# Nanobody design against an archaeal DUF424 family protein

The target is a DUF424 family protein from Archaea.

Target sequence: MEGKILVKVHESNRRVIAICDPELLGKKFVDGQFQLDMNPLFYGGEEMSAEELGKLIKSLERAYPSYNIVGKKSIDLCLKNDLISKEGIGKISGIPHAMVF

Starting nanobody, numbered sequentially along the chain: QVQLVESGGGLVQAGASLRLSCAASGSVDSIKNYEMGWYRQAPGKQRELVAAITNRDGKINYADSVKGRFTISRDRAKNMVYLQMNSLKPEDTAVYYCNFLAAINMKWKESWGQGTQVTVSS

Computed backbone of the complex, before any changes:
Amino acid sequence: MEGKILVKVHESNRRVIAICDPELLGKKFVDGQFQLDMNPLFYGGEEMSAEELGKLIKSLERAYPSYNIVGKKSIDLCLKNDLISKEGIGKISGIPHAMVF
Amino acid sequence: QVQLVESGGGLVQAGASLRLSCAASGSVDSIKNYEMGWYRQAPGKQRELVAAITNRDGKINYADSVKGRFTISRDRAKNMVYLQMNSLKPEDTAVYYCNFLAAINMKWKESWGQGTQVTVSS
Repeated sequence: MEGKILVKVHESNRRVIAICDPELLGKKFVDGQFQLDMNPLFYGGEEMSAEELGKLIKSLERAYPSYNIVGKKSIDLCLKNDLISKEGIGKISGIPHAMVF
Repeated sequence: QVQLVESGGGLVQAGASLRLSCAASGSVDSIKNYEMGWYRQAPGKQRELVAAITNRDGKINYADSVKGRFTISRDRAKNMVYLQMNSLKPEDTAVYYCNFLAAINMKWKESWGQGTQVTVSS
């Protein structure tokens, strides 16, 4: 239960992977001029464990996907997998996020 | 909006070199968190990464198939990205696209060039 996150793989000319904490889905947050819109069409993916996410990241690394990561649990898991660094983490309304190229 | 203009493609013999250039214009000067790079698409295949470089920390990624032969570089003052392609092989034949990807307000904003044909004859 703890550590489950939502993962959606968007396939187009570039592969983009959306990762978020399940409890954030469908919510909107505003912080000044910045907006965090947890649109289910973009973030509403499959539920994954920490282990499943780690396998996915490794399996896709040679395809060089981009990642959009939102939420404390999701960020912590991506830090553990060396996908992001602390310097790449921002916050909107106290919610951590990262965009990986 | 960022616009991309590519140049430098052509027909060459195997073993030759080419240099691709990409000029970015428009709102690029107001954007700090972005990546520029090159993708290619051969007939019947999916578009694939060739090389890319991030703006903030200059991180470079190369596809395994081009490592040691291709070099990506940039001129930040001119908003230019270059791809030096050495030791070209027939399997490098593809349309090469310049790509710009920005992270703005938690959204990806992407631009593509028109593509430039590179043909490598055996």

All structures and binding effects described here are computed predictions, and none has been measured.

## Step 1

Changing the binder's E to M at position 35 and T to S at position 54 gives a variant predicted to lose affinity. In the starting design, our first reference, E35 in CDR1 forms a salt bridge with target R14, and both E35 and T54 in CDR2 rest against target F101. Methionine gives up the charge and serine a methyl group, so either could be responsible. The variant has no reliable bound model to inspect, and both changes are dropped.

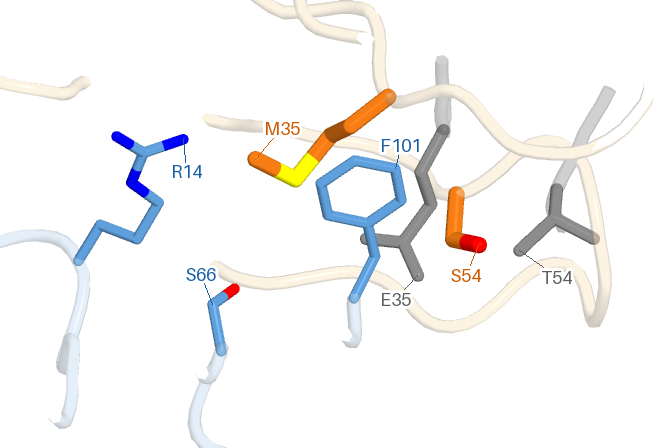
E to M at position 35 and T to S at position 54, with old side chains in gray, new ones in orange, and target R14, S66 and F101 in blue. Only one of the repeated predictions is pictured each time, with dashes for its possible hydrogen bonds; the discussion ignores those that don't recur across predictions.

## Step 2

Put simply, N to Y at position 105 is predicted to make the binder stick less tightly. N105, in CDR3, hydrogen-bonds to the backbone of target Q35. A backbone partner offers little freedom of position, and the much larger tyrosine probably cannot reproduce that geometry, though its placement is uncertain. N105 stays.

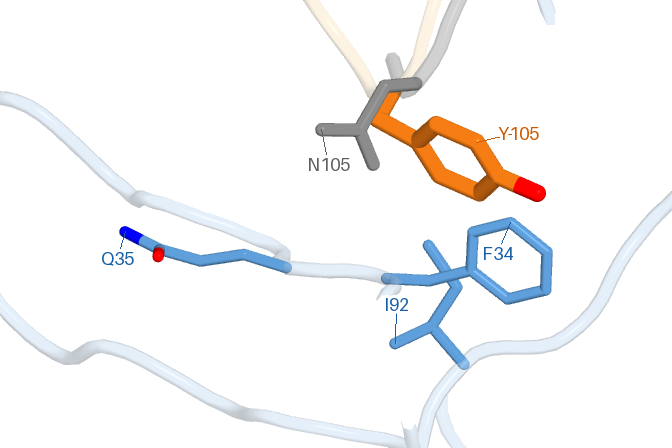
N to Y at position 105, with target F34, Q35 and I92.

## Step 3

W to F at position 108 in the binder is expected to raise affinity greatly. This CDR3 tryptophan lies against target S66, M99, V100 and F101. Phenylalanine lets go of V100, keeps the others and reaches target V16 and Y67, while binder A103 gains contact with target F101. The smaller ring seems to settle better into this largely nonpolar patch, at least with its present neighbours. This variant becomes the reference.

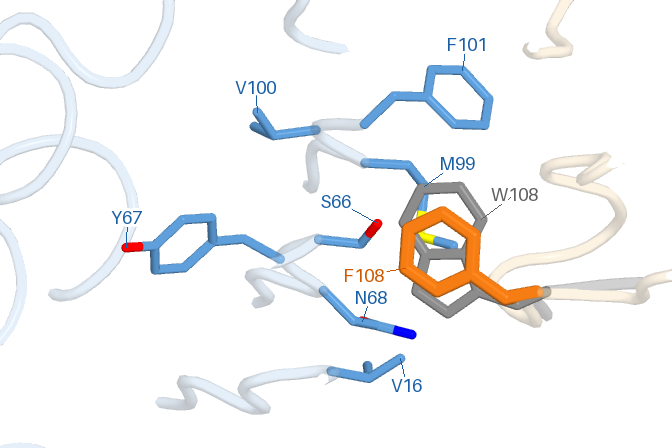
W to F at position 108, with target V16, S66, Y67, M99, V100 and F101.

## Step 4

The variant with L to F at position 101 and A to L at position 103 is predicted to lose much of its affinity. In the reference CDR3, L101 leans on target R14 and F101, and A103 on target M99 and F101. Both replacements remain hydrophobic but add bulk where the surfaces already meet. Crowding is a reasonable guess, although no dependable complex emerges to show it. Neither change is kept.

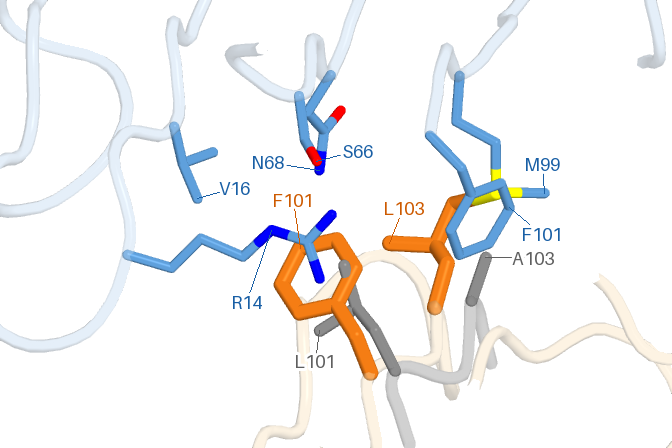
L to F at position 101 and A to L at position 103, with target R14, V16, M99 and F101.

## Step 5

Together, D to G at position 29 and F to W at position 108 are predicted to make the binder stick far less tightly. D29 in CDR1 has no stable contact with the target, whereas F108 sits in the patch around target V16 and Y67. Undoing step 3 is the likelier cause, but glycine could also loosen CDR1, and the variant cannot be placed with confidence. The reference stands.

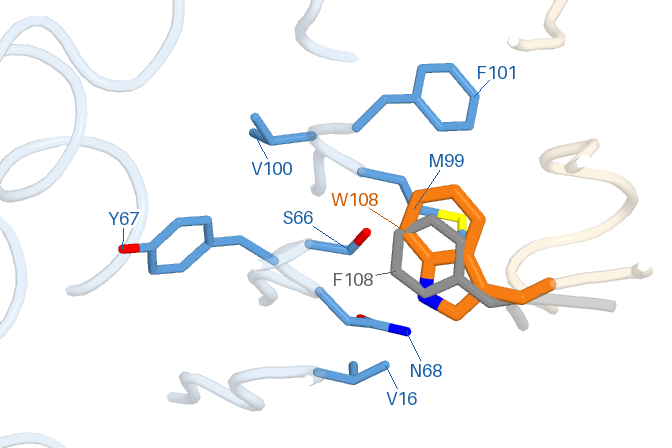
F to W at position 108, with target V16, Y67, M99 and F101.

## Step 6

K to R at position 107, F to W at position 108 and E to D at position 110 are expected to lower affinity sharply. In the reference, K107 only grazes target N68 and M99, and E110 only grazes target R14. Both of these CDR3 residues keep their charge, so suspicion again falls on the tryptophan, without a trustworthy structure to confirm it. All three changes are discarded.

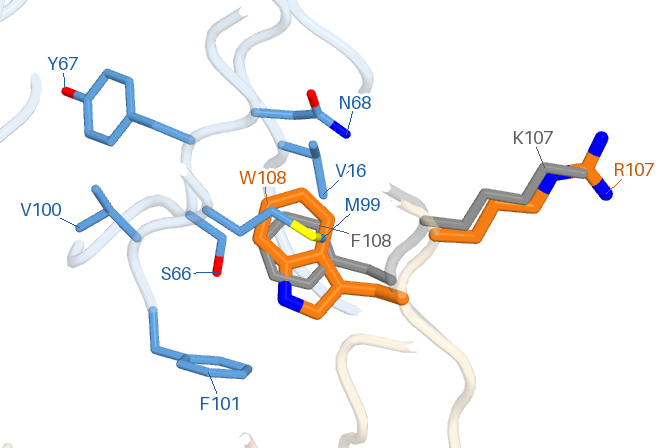
F to W at position 108 and K to R at position 107, with target Y67, N68, M99 and F101.

## Step 7

With N to R at position 61, L to V at position 101 and E to R at position 110, the binder is predicted to lose affinity. R61 in CDR2 preserves the asparagine's contact with target Y64, and R110 touches target R14 and hydrogen-bonds to target S66. Both arginines, however, bring positive charge close to R14.

The shorter V101 still meets target F101 but no longer reaches R14. Binder N99 also loses its hydrogen bond to R14, and T54 its contact with target F101. Repulsion and lost packing plausibly outweigh the gains, which include F108 reaching target V100. The reference is unchanged.

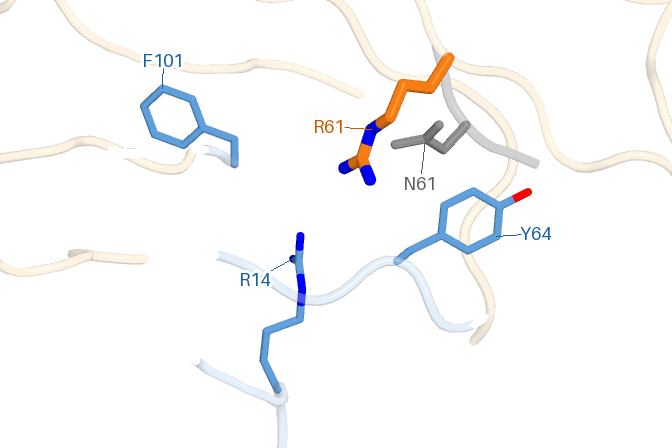
N to R at position 61, with target R14, Y64 and F101.

## Step 8

N to G at position 33, E to Q at position 35 and N to V at position 61 leave the binder sticking about as before in the prediction. Glycine gives up most of the contact that N33 in CDR1 makes with target F101, and binder T54 slips off that ring too. Valine takes over the packing against target Y64, while the binder's new Q35 replaces the salt bridge to target R14 with a hydrogen bond. Position 35 apparently does not require a negative charge. With no clear gain, the changes are left behind.

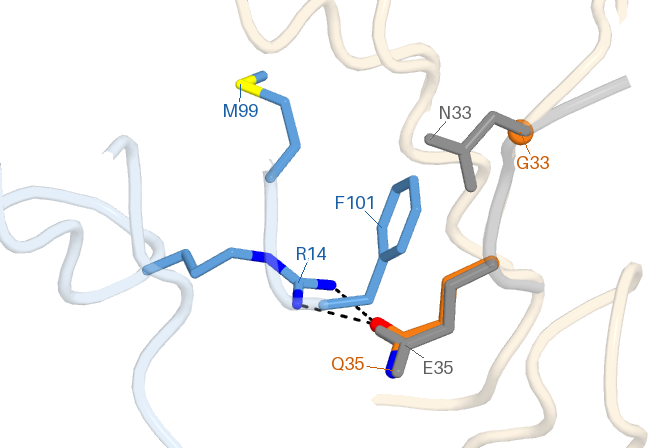
E to Q at position 35 and N to G at position 33, with target R14, M99 and F101.

## Step 9

K to R at position 59, K to D at position 107 and F to W at position 108 are expected to lower affinity substantially. K59 in CDR2 makes no lasting contact, and K107 only brushes target N68 and M99, leaving F108 as the one well-packed residue replaced. Its loss may explain the result, though the charge reversal beside it could contribute, and the bound arrangement is unresolved. We keep the reference.

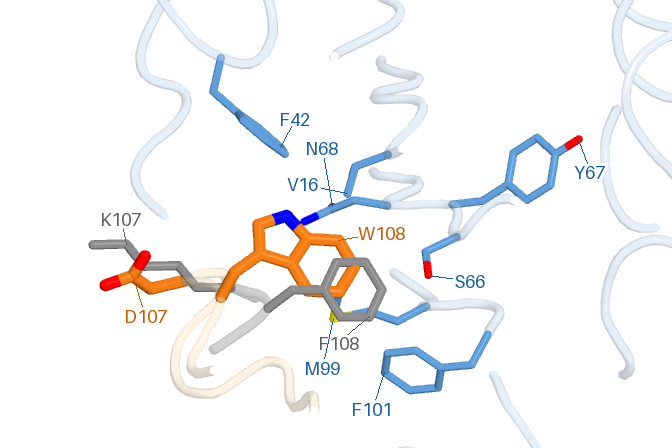
F to W at position 108 and K to D at position 107, with target V16, F42, Y67, N68 and M99.

## Step 10

The variant with Y to R at position 34 is predicted to lose affinity. Tyrosine and arginine alike make only glancing contact with target F101 from this CDR1 position, so the contacts do not explain the loss. Y34 is retained.

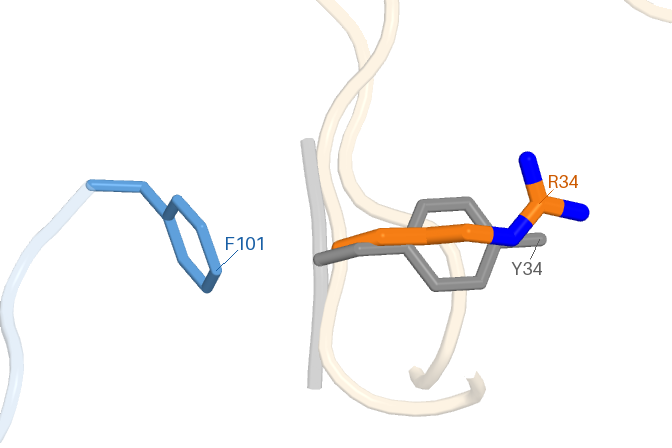
Y to R at position 34, with target F101.

## Step 11

In short, F to W at position 108 with E to D at position 110 is predicted to make the binder hold on far less tightly. The reference has F108 seated against target V16, Y67 and their neighbours, and E110 at the fringe of target R14. The variant yields no convincing complex. Every return to tryptophan on this reference has fared badly, which points to that shared change more than to the aspartate. Neither is carried forward.

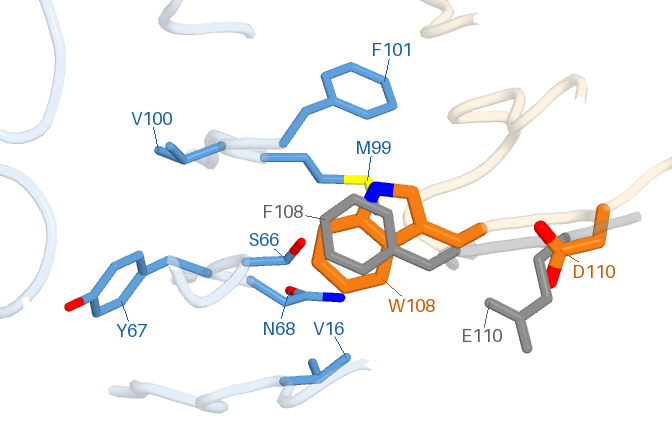
F to W at position 108 and E to D at position 110, with target V16, S66, Y67, M99 and F101.

## Step 12

E to R at position 35 and E to D at position 110 are expected to raise affinity. The salt bridge to target R14 changes hands: position 35 gives it up, and D110 forms one where the longer glutamate hardly made contact. R35 still lies against target F101, and binder F108 adds contact with target V100.

There are apparent costs, since R35 puts a like charge near R14, and binder Y39 and N99 lose their hydrogen bonds to it. The new bridge and packing may more than compensate, but neither change is tested alone. This variant becomes the reference.

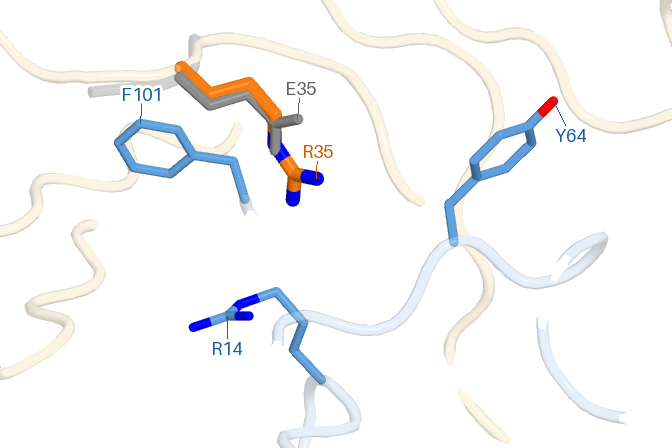
E to R at position 35, with target R14, Y64 and F101.

## Step 13

The variant carrying A to S at position 103 and D to R at position 110 is predicted to lose a great deal of affinity. Serine keeps alanine's contacts with target M99 and F101. R110 lies against target R14, replacing the salt bridge with a like charge while binder R35 is already close by, and this repulsion is the likeliest cause. Binder Y39 regains its hydrogen bond to R14, but R47 parts from target N13 and F108 from target V100. The reference keeps A103 and D110.

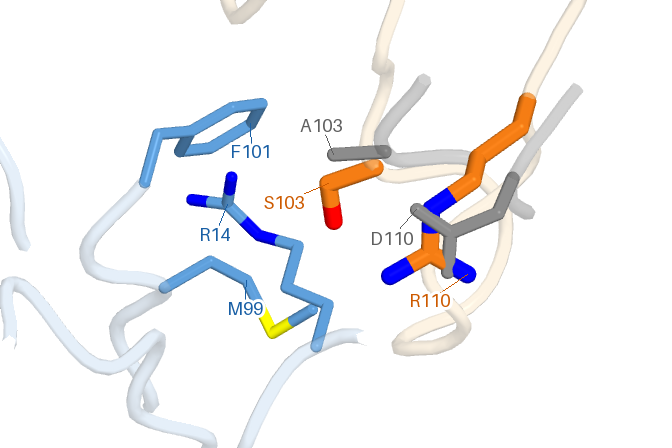
A to S at position 103 and D to R at position 110, with target R14, M99 and F101.

## Step 14

Taken together, D to N at position 29, T to L at position 54 and F to W at position 108 are predicted to make the binder stick more tightly. Position 29 still has no steady partner. Leucine, like threonine, meets target F101, but offers the ring a larger nonpolar surface. W108 loses target V16 while holding S66, Y67, M99, V100 and F101, and binder D110 now packs against target R14 as well as pairing with its charge.

The tryptophan thus reaches Y67, which it did not in the starting design. Its fit seems to depend on its surroundings, now including R35 and L54, although no single change can be given the credit. All three enter the new reference.

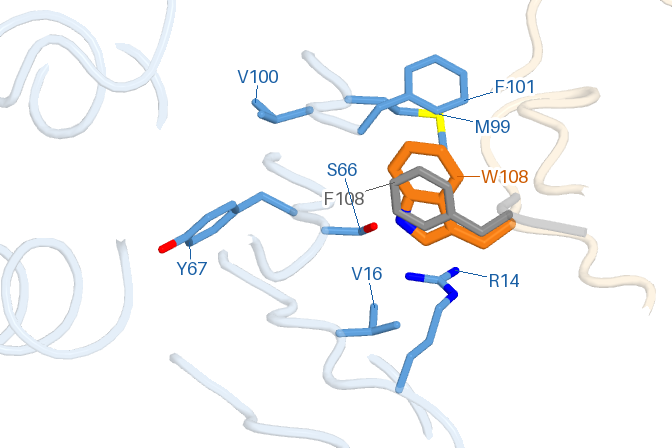
F to W at position 108, with target R14, V16, S66, Y67, M99, V100 and F101.

## Step 15

R to V at position 35 and W to L at position 108 are expected to lower affinity steeply. Both original side chains touch target F101, and W108 also spans the strand residues around target Y67 and M99. The smaller replacements probably leave this surface poorly covered, whatever relief comes from removing a positive charge near target R14. No reliable bound structure is available to check this, and the reference stays.

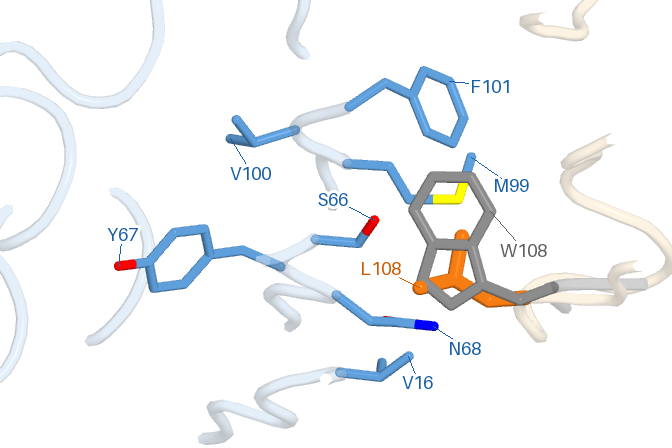
W to L at position 108, with target S66, Y67, M99, V100 and F101.

## Step 16

The variant with Y to D at position 34 and D to E at position 110 is predicted to keep roughly the affinity of the reference. Position 34 still only skims target F101, and E110 preserves both the packing and the salt bridge with target R14, so either acid can make that pairing here. Binder W108 trades its contact with target Y67 for packing and a hydrogen bond with target N68. The changes are not adopted.

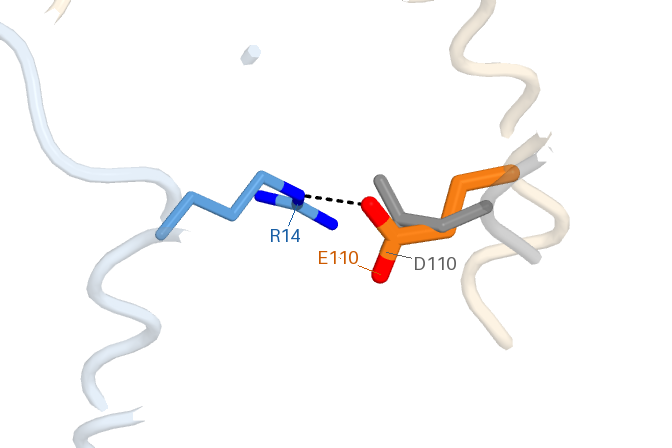
D to E at position 110, with target R14.

## The final design

The best design is the one from step 14, predicted to bind far better than the start and modelled with a confident interface. It carries D to N at position 29, E to R at position 35, T to L at position 54 and E to D at position 110. Position 108 is back to its original tryptophan.

Final sequence: QVQLVESGGGLVQAGASLRLSCAASGSVNSIKNYRMGWYRQAPGKQRELVAAILNRDGKINYADSVKGRFTISRDRAKNMVYLQMNSLKPEDTAVYYCNFLAAINMKWKDSWGQGTQVTVSS

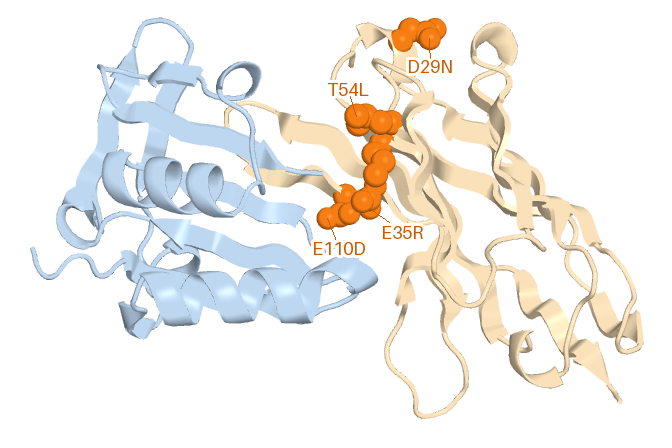
The whole final complex, with the target in pale blue, the binder in pale orange and side chains that differ from the start as orange spheres.

## What this target wants from a binder

The predictions favor a CDR3 that covers the target's strands with nonpolar side chains. Binder position 108 does best with an aromatic ring, phenylalanine or tryptophan according to its neighbours. L101 and a small A103 sit against target F101, joined from the other loops by N33, R35 and L54. Binder M106, never varied, lies against target L36, I92 and H97, and N105 supplies a compact hydrogen-bonding group for the backbone of target Q35.

Around target R14, the predictions favor an acid at binder position 110 that can form a salt bridge. Position 35 accommodates long polar side chains of differing charge, with arginine tried only alongside D110. The framework adds contacts that no step tests, including L49 with target Y64 and the salt bridge from D64 to target R62.

The changes to avoid are arginine at 110 or 34, tyrosine at 105, added bulk at 101 and 103 together, and smaller aliphatic residues at 35 and 108 together. Most of these lessons come from combined changes, and as position 108 shows, a predicted preference is worth checking again once the surrounding residues have changed.